Q: Which surface of the target does the binder cover?

A: The site is a patch of beta strands and neighbouring loops on a secretion system C-terminal sorting domain-containing protein from the Bacteroidota/Chlorobiota group. Every structure and outcome here is a model's prediction, untested by experiment.

Q: Here is the target, possibly a single domain of that protein: MKKLFFFICLLSLSSVSFSQKKESNKNFEVYPNPAIDYLNIKFDGKSNIMNKSFSVHSLIGNKVDITTENLSENTIRISLRDLNSGFYFLSLTDKSTERREIVKFLKIN

And here is the starting binder, a nanobody: EVQLVESGGGLVQPGRSLTLSCAASGSNFEDYLYGWYRQAPGKQRELVAAIALKGTVYADSVKGRFTISRDNAKNSIYLQMNSLRPEDTALYYCAREGDHPGGMDYWGQGTQVTVSS

Structure prediction before any mutation:
């Protein structure tokens, strides 16, 4: 029992360190939140935005269609004009490492 | 492990009020998005209301009648349901966001709300 409990604690520590890049979650910024018509994703200067893929999902799980534009070499803007007000999940995947980051945001009118 | 326990369901007459509670365990309560969902017999599960630090949202069918709230000290989420109608009859679930994009991964067992004469 106590050995099994210790093993479970070790697994939970691994999950925390793997699922959240707490200090590395600042490799990019997502703003504004709440958002009205757009959402900006600004990456740290060494990021190659062409190696990033991203998607937006509604709170019920549907992938929503988005349009994007490059504001600069390290900033992408997502248009939210066609989205209803509500909570959404932004998923960012680094194609080279396959690491995924999830950011929730609130769309308002 | 995250566990969500709903309570407060029951049989009520139309026009009356009911408060649902959801106790959450085992996690950093304040950081997560929580929702109330409902499922009537033969229907798909639908979002009723959701709450996070940044605000709240409501289904159109419940706006002005239902209020979602939370108490961070008690790790609890509430749904105040006023002016209940027969079409609000459903099994009500509390849910929490997970690690998967666009999804709620953790669900309670549900609490039945029945609105009838």
């Amino acid at each position: 029992m106590k050995k099994l409990f210790f093993f479970i604690c070790l697994l939970s520590l691994s999950s925390v360190s793997f699922s959240q890049k707490k200090e590395s979650n600042k490799n990019f910024e997502v703003y504004p939140n709440p958002a009205i018509d757009y959402l900006n994703i600004k990456f740290d200067g060494k990021s190659n935005i062409m190696n990033k893929s991203f998607s937006v999902h509604s709170l019920i799980g549907n992938k929503v269609d988005i349009t994007t534009e490059n504001l600069s070499e390290n900033t992408i803007r997502i248009s939210l004009r066609d989205l209803n007000s509500g909570f959404y999940f932004l998923s960012l995947t680094d194609k080279s490492t396959e690491r995924r980051e999830i950011v929730k945001f609130l769309k308002i009118n | 492990e995250v566990q969500l326990v709903e309570s407060g369901g029951g049989l009520v007459q139309p026009g009356r009020s009911l408060t649902l509670s959801c106790a959450a365990s085992g996690s950093n309560f304040e950081d997560y998005l929580y929702g109330w969902y409902r499922q009537a017999p033969g229907k798909q599960r639908e979002l009723v209301a959701a709450i996070a630090l940044k605000g709240t949202v409501y289904a159109d069918s419940v706006k002005g009648r239902f209020t979602i709230s939370r108490d961070n000290a008690k790790n609890s989420i509430y749904l105040q349901m006023n002016s209940l109608r027969p079409e609000d009859t459903a099994l009500y679930y509390c849910a929490r966001e997970g690690d998967h994009p666009g999804g709620m991964d953790y669900w309670g067992q549900g609490t039945q709300v029945t609105v009838s004469s």

Numbering runs sequentially along each chain, without an antibody scheme. What does the first step, p.Ala50Val in CDR2 with p.Gly103Tyr in CDR3, do to the binder?

A: It ranks worse. Both swaps add bulk, but neither design docks reliably, so contacts cannot explain the result. The start remains the parent sequence, the best so far, on which the next step builds.

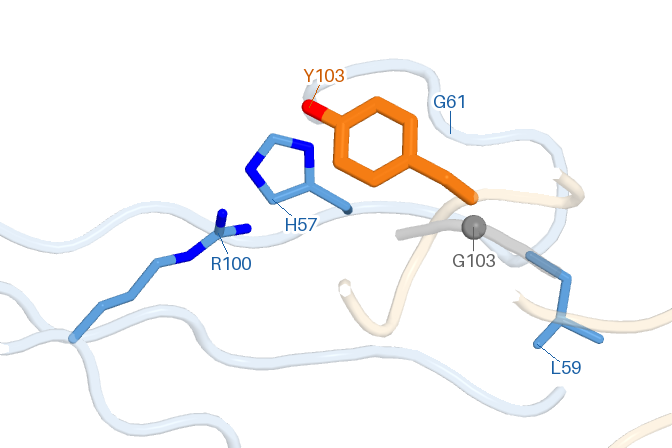
The p.Gly103Tyr swap, with the old residue gray, the new one orange, and target His57, Leu59, Gly61 and Arg100 blue. Here and below, any dashes link polar atoms that lie close in one sampled model; only those that persist from model to model count as bonds in the text.

Q: What about p.Lys54Arg with p.Val57Ala, both in CDR2?

A: The pair underperforms in silico. One swap keeps a positive charge and the other trims a hydrophobic side chain, but there is still no dependable pose to interpret.

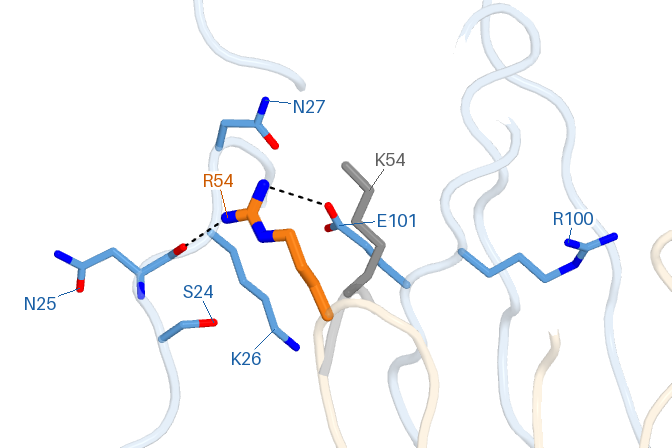
The p.Lys54Arg swap near target Ser24, Asn25, Lys26 and Glu101, with the old binder laid onto the new pose.

Q: And p.Ala50Leu with p.Val57Leu?

A: This variant also ranks worse. With larger aliphatic side chains in CDR2, the binder's placement stays uncertain, and neither swap can be blamed individually.

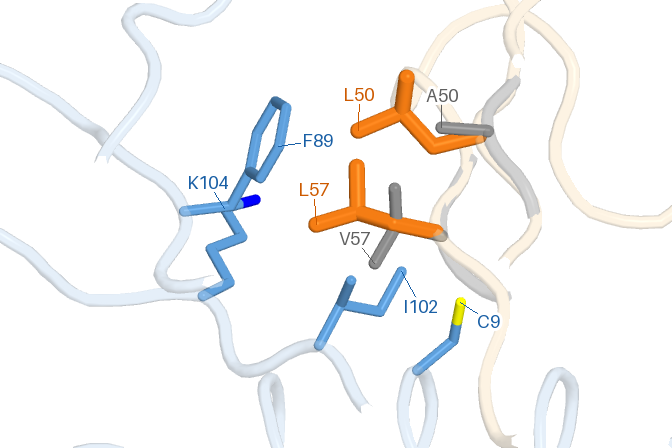
The p.Ala50Leu and p.Val57Leu swaps with target Cys9, Phe89, Ile102 and Lys104, the old binder superposed on the new pose.

Q: How do p.Ala52Tyr and p.Gly55Trp fare together in CDR2?

A: They rank far better, and both enter the parent sequence. A defined pose appears, with binder Tyr52 against target Phe87 and Lys104, and binder Trp55 against target Pro34, Phe87 and Leu106. Broad rings probably cover this largely hydrophobic patch as alanine and glycine cannot, though this step does not separate their contributions.

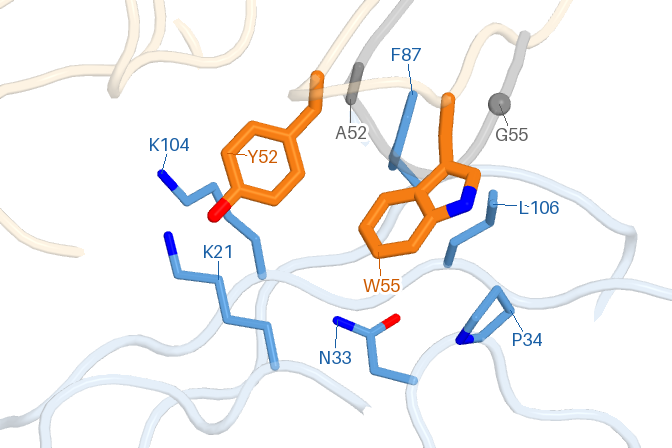
The p.Ala52Tyr and p.Gly55Trp swaps with target Asn33, Pro34, Phe87, Lys104 and Leu106.

Q: What happens with p.Tyr52Ile?

A: The variant is predicted to bind far worse. Tyrosine rests on target Phe87 and Lys104, whereas isoleucine leaves the binder without a reliable pose, even with its Trp55 present. A short, branched side chain seems a poor substitute for the ring.

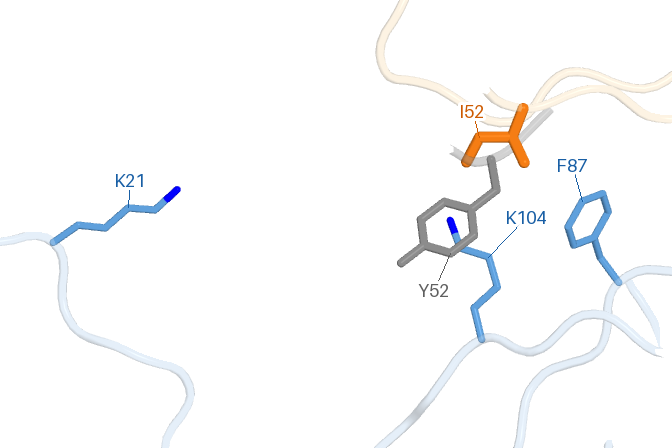
The p.Tyr52Ile swap beside target Lys21, Phe87 and Lys104.

Q: In CDR3, what does p.His100Ser do?

A: The modelled interface improves, and serine is carried forward. Histidine has no consistent contact, and serine only grazes target Arg100 and Ile102. The clearer gains are nearby: binder Pro101 forms a backbone hydrogen bond to target His57, and binder Met104 meets target Phe89. A smaller residue may let the loop settle closer.

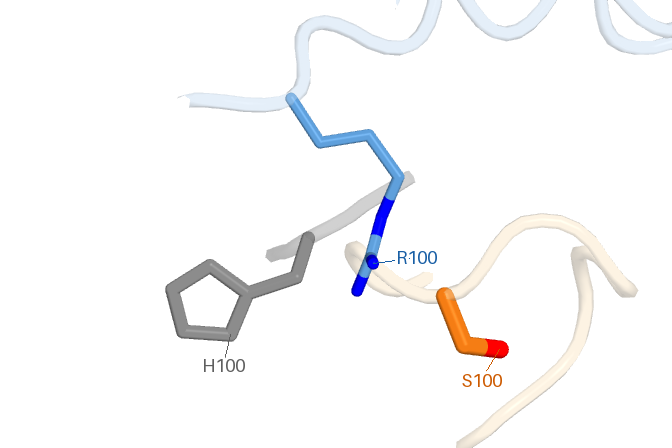
The p.His100Ser swap near target Arg100, with the old binder laid onto the new pose.

Q: And p.Ser100Arg at the same position?

A: It ranks worse, so serine stays. The arginine just brushes target Ile102. Binder Pro101 gains contact with target Ser91 but loses its hydrogen bond to target His57, and binder Met104 leaves target Phe89. Bulk may displace the loop, and a positive charge near the target's own Arg100 could add to the cost.

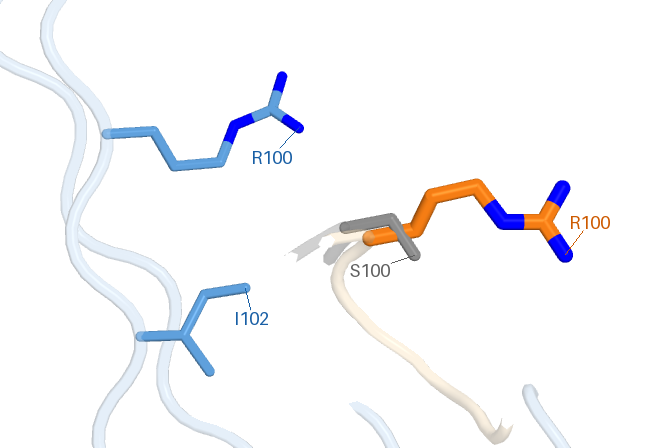
The binder's p.Ser100Arg swap with target Arg100 and Ile102.

Q: Back in CDR2, what about p.Val57Gly?

A: It underperforms in silico by a wide margin. Valine lies against target Gly86 and Phe87, while the glycine variant has no trustworthy placement. Removing the side chain plausibly costs packing and loosens the backbone.

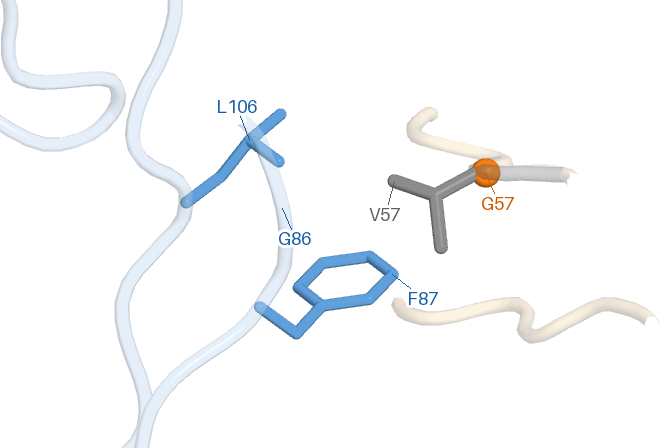
The p.Val57Gly swap with target Gly86, Phe87 and Leu106, the variant laid onto the earlier pose.

Q: How does p.Asp99Glu in CDR3 compare?

A: It ranks about the same, and aspartate is kept. Either residue makes a backbone hydrogen bond to target Arg100, an interaction that need not depend on side-chain length.

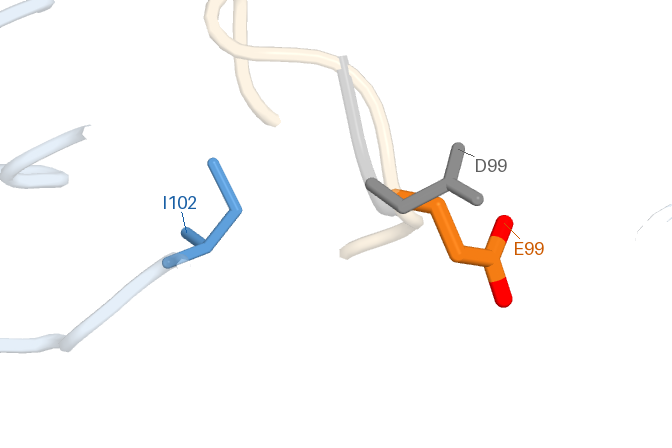
The p.Asp99Glu swap near target Ile102.

Q: What comes of p.Tyr52Trp?

A: It outperforms the parent sequence in silico and takes its place. Tryptophan keeps the contacts with target Phe87 and Lys104 and also reaches target Asn33 and Phe105. In the binder's framework, Tyr37 gains packing against target Leu59. The larger double ring appears to span more of the patch.

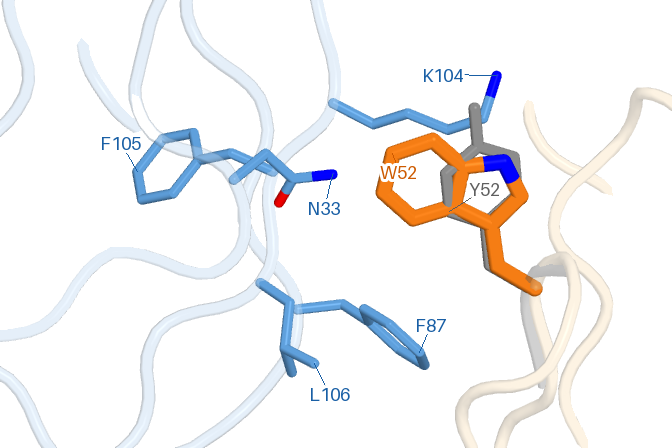
The p.Tyr52Trp swap among target Asn33, Phe87, Lys104, Phe105 and Leu106.

Q: And p.Asp99Tyr?

A: The ranking is essentially unchanged, so the swap is not adopted. In this background both residues merely skim target Arg100 and Ile102, although binder Trp55 loses contact with target Asn33. A ring probably adds little where it has so little to lie against.

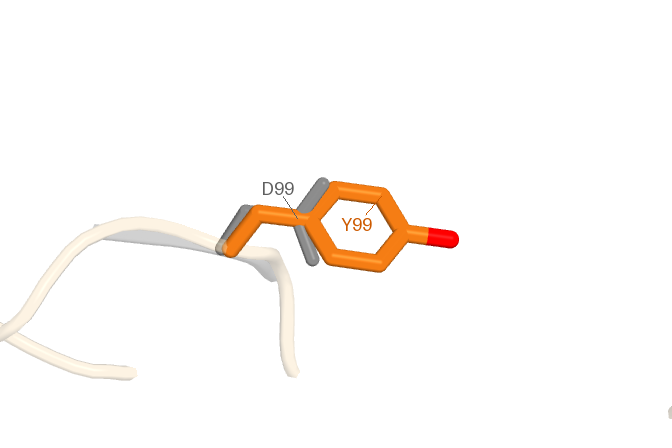
The p.Asp99Tyr swap, with no target residue close enough to draw.

Q: What is the effect of p.Trp55Thr?

A: The modelled interface deteriorates sharply. Tryptophan touches target Asn33, Pro34, Phe87 and Leu106, and threonine retains only Phe87 and Leu106. Binder Trp52 also loses target Asn33 and Phe105, suggesting that the two rings help seat each other.

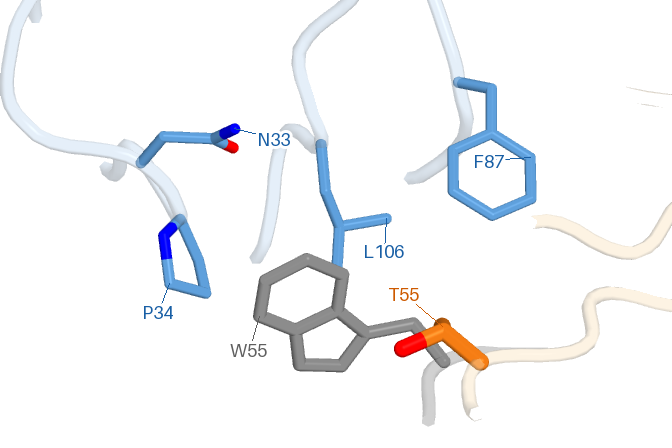
The p.Trp55Thr swap with target Asn33, Pro34, Phe87 and Leu106.

Q: What about p.Trp55Ile?

A: That ranks far worse too. Isoleucine keeps only target Phe87. Binder Trp52 again loses target Asn33 and Phe105, and binder Asp31 loses its backbone hydrogen bond to target Lys104. A new contact between binder Tyr37 and target Ile60 does not compensate. Hydrophobicity alone apparently cannot replace tryptophan's reach and flat shape.

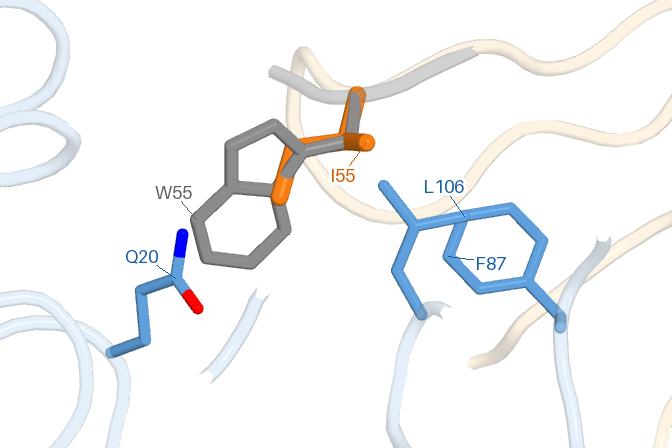
The p.Trp55Ile swap with target Gln20, Phe87 and Leu106, the old binder superposed on the new pose.

Q: How does p.Glu97Ala in CDR3 fare?

A: It is predicted to bind worse. Glutamate sits against target Phe89 and Lys104 and forms a salt bridge with that lysine; alanine keeps only the Phe89 contact. Binder Asp31 loses its hydrogen bond to the same lysine, and binder Tyr37 and Trp52 lose packing with target Leu59 and Asn33, respectively. The charge pair may help align the wider interface.

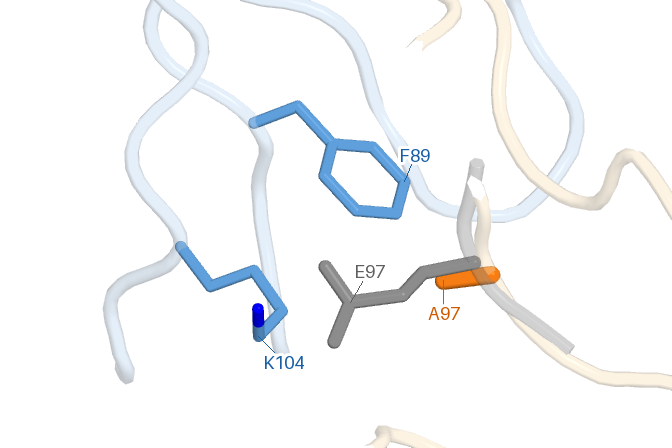
The p.Glu97Ala swap beside target Phe89 and Lys104.

Q: What does p.Trp52Leu do in CDR2?

A: It underperforms in silico. Leucine still meets target Phe87 and Lys104 but gives up Asn33 and Phe105. Binder Leu33 also loses target Lys104, and binder Trp55 loses target Asn33. The smaller side chain seems to hold the centre of the patch without reaching its edges.

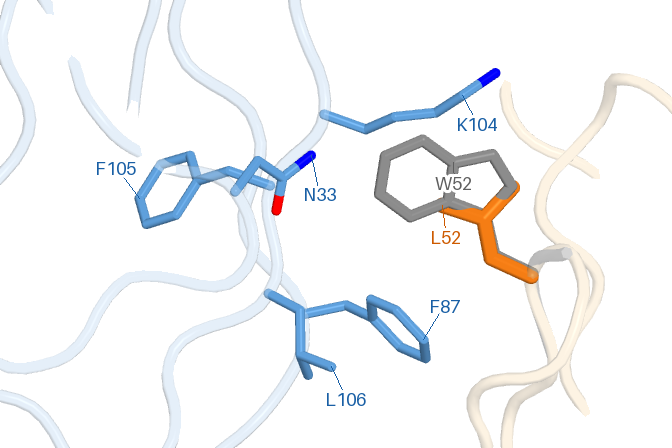
The p.Trp52Leu swap among target Asn33, Phe87, Lys104, Phe105 and Leu106.

Q: And p.Glu97Leu?

A: Leucine ranks far worse. Glutamate's packing and salt bridge give way to an uncertain pose. Like alanine, leucine cannot form a charge pair with target Lys104, and its branched bulk may also fit poorly there.

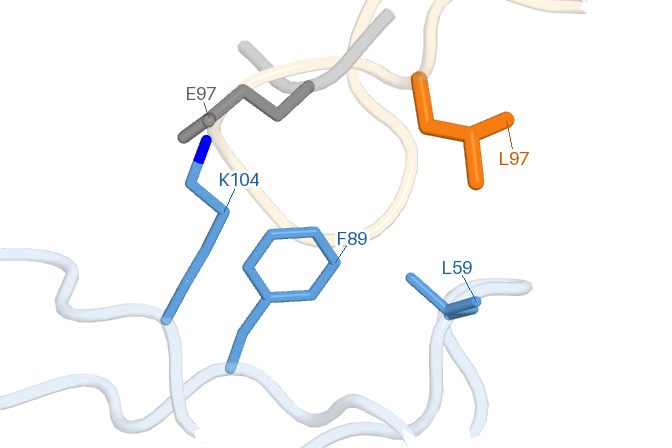
The p.Glu97Leu swap with target Leu59, Phe89 and Lys104.

Q: How does p.Val57Ser compare?

A: It ranks about level with the parent sequence, which keeps valine. Serine retains contact with target Phe87 but not Gly86, while binder Trp52 loses target Phe105 and binder Trp55 loses target Asn33. The contacts do not explain why these losses cost so little. Even a small polar side chain may provide support that glycine lacks.

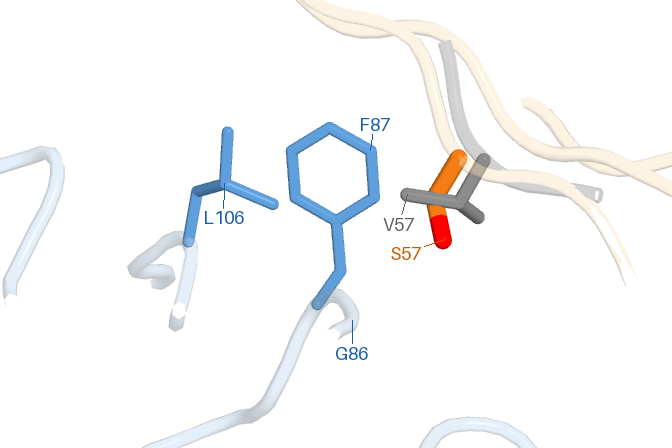
The p.Val57Ser swap beside target Gly86, Phe87 and Leu106.

Q: What about p.Val57Leu by itself?

A: The modelled interface deteriorates. Leucine touches target Gly86 and Phe87 just as valine does, and binder Trp55 loses target Asn33. That loss also accompanies neutral swaps, so it is not a sufficient explanation. The longer side chain may simply fit less comfortably.

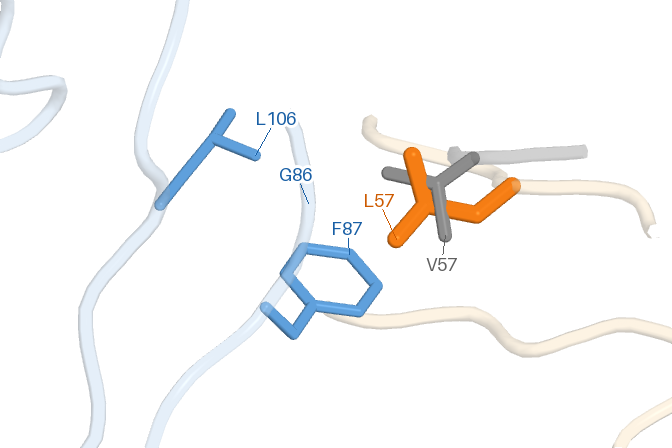
The p.Val57Leu swap beside target Gly86, Phe87 and Leu106.

Q: Which design is best overall?

A: The one carrying p.Ala52Trp, p.Gly55Trp and p.His100Ser relative to the start. It ranks far better than the start and has a confidently predicted interface. Its sequence is: EVQLVESGGGLVQPGRSLTLSCAASGSNFEDYLYGWYRQAPGKQRELVAAIWLKWTVYADSVKGRFTISRDNAKNSIYLQMNSLRPEDTALYYCAREGDSPGGMDYWGQGTQVTVSS

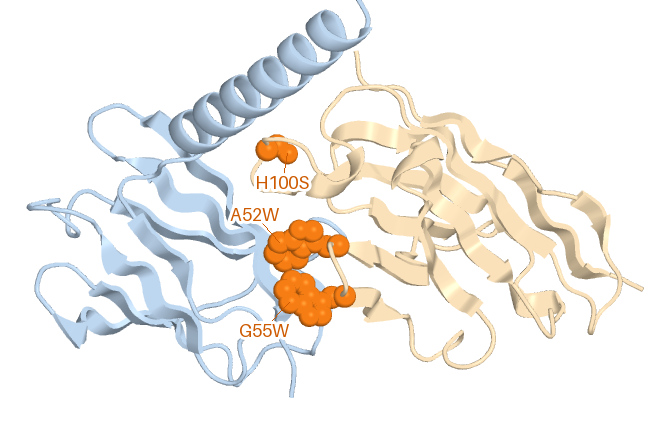
The whole final complex, with the target pale blue, the binder pale orange, and the side chains of binder Trp52, Trp55 and Ser100 as orange spheres.

Q: What does this target want from a binder?

A: The predictions favor large aromatic side chains at binder positions 52 and 55, covering target Phe87 and its neighbours. Tryptophan is the best residue tried at both. They also favor glutamate at binder position 97, paired with target Lys104. Serine at binder position 100 seems to let the binder's Pro101 and Met104 reach target His57 and Phe89. A modest side chain, valine or serine, suits binder position 57, while position 99 tolerates both alternatives tried. Binder Leu33, Tyr37 and Leu47 gather around target Leu59, though no swap tests their importance.

In the binder, the predictions argue against replacing either interface tryptophan with a smaller branched residue, removing the charge at 97, putting histidine or arginine at 100, and using glycine or leucine at 57.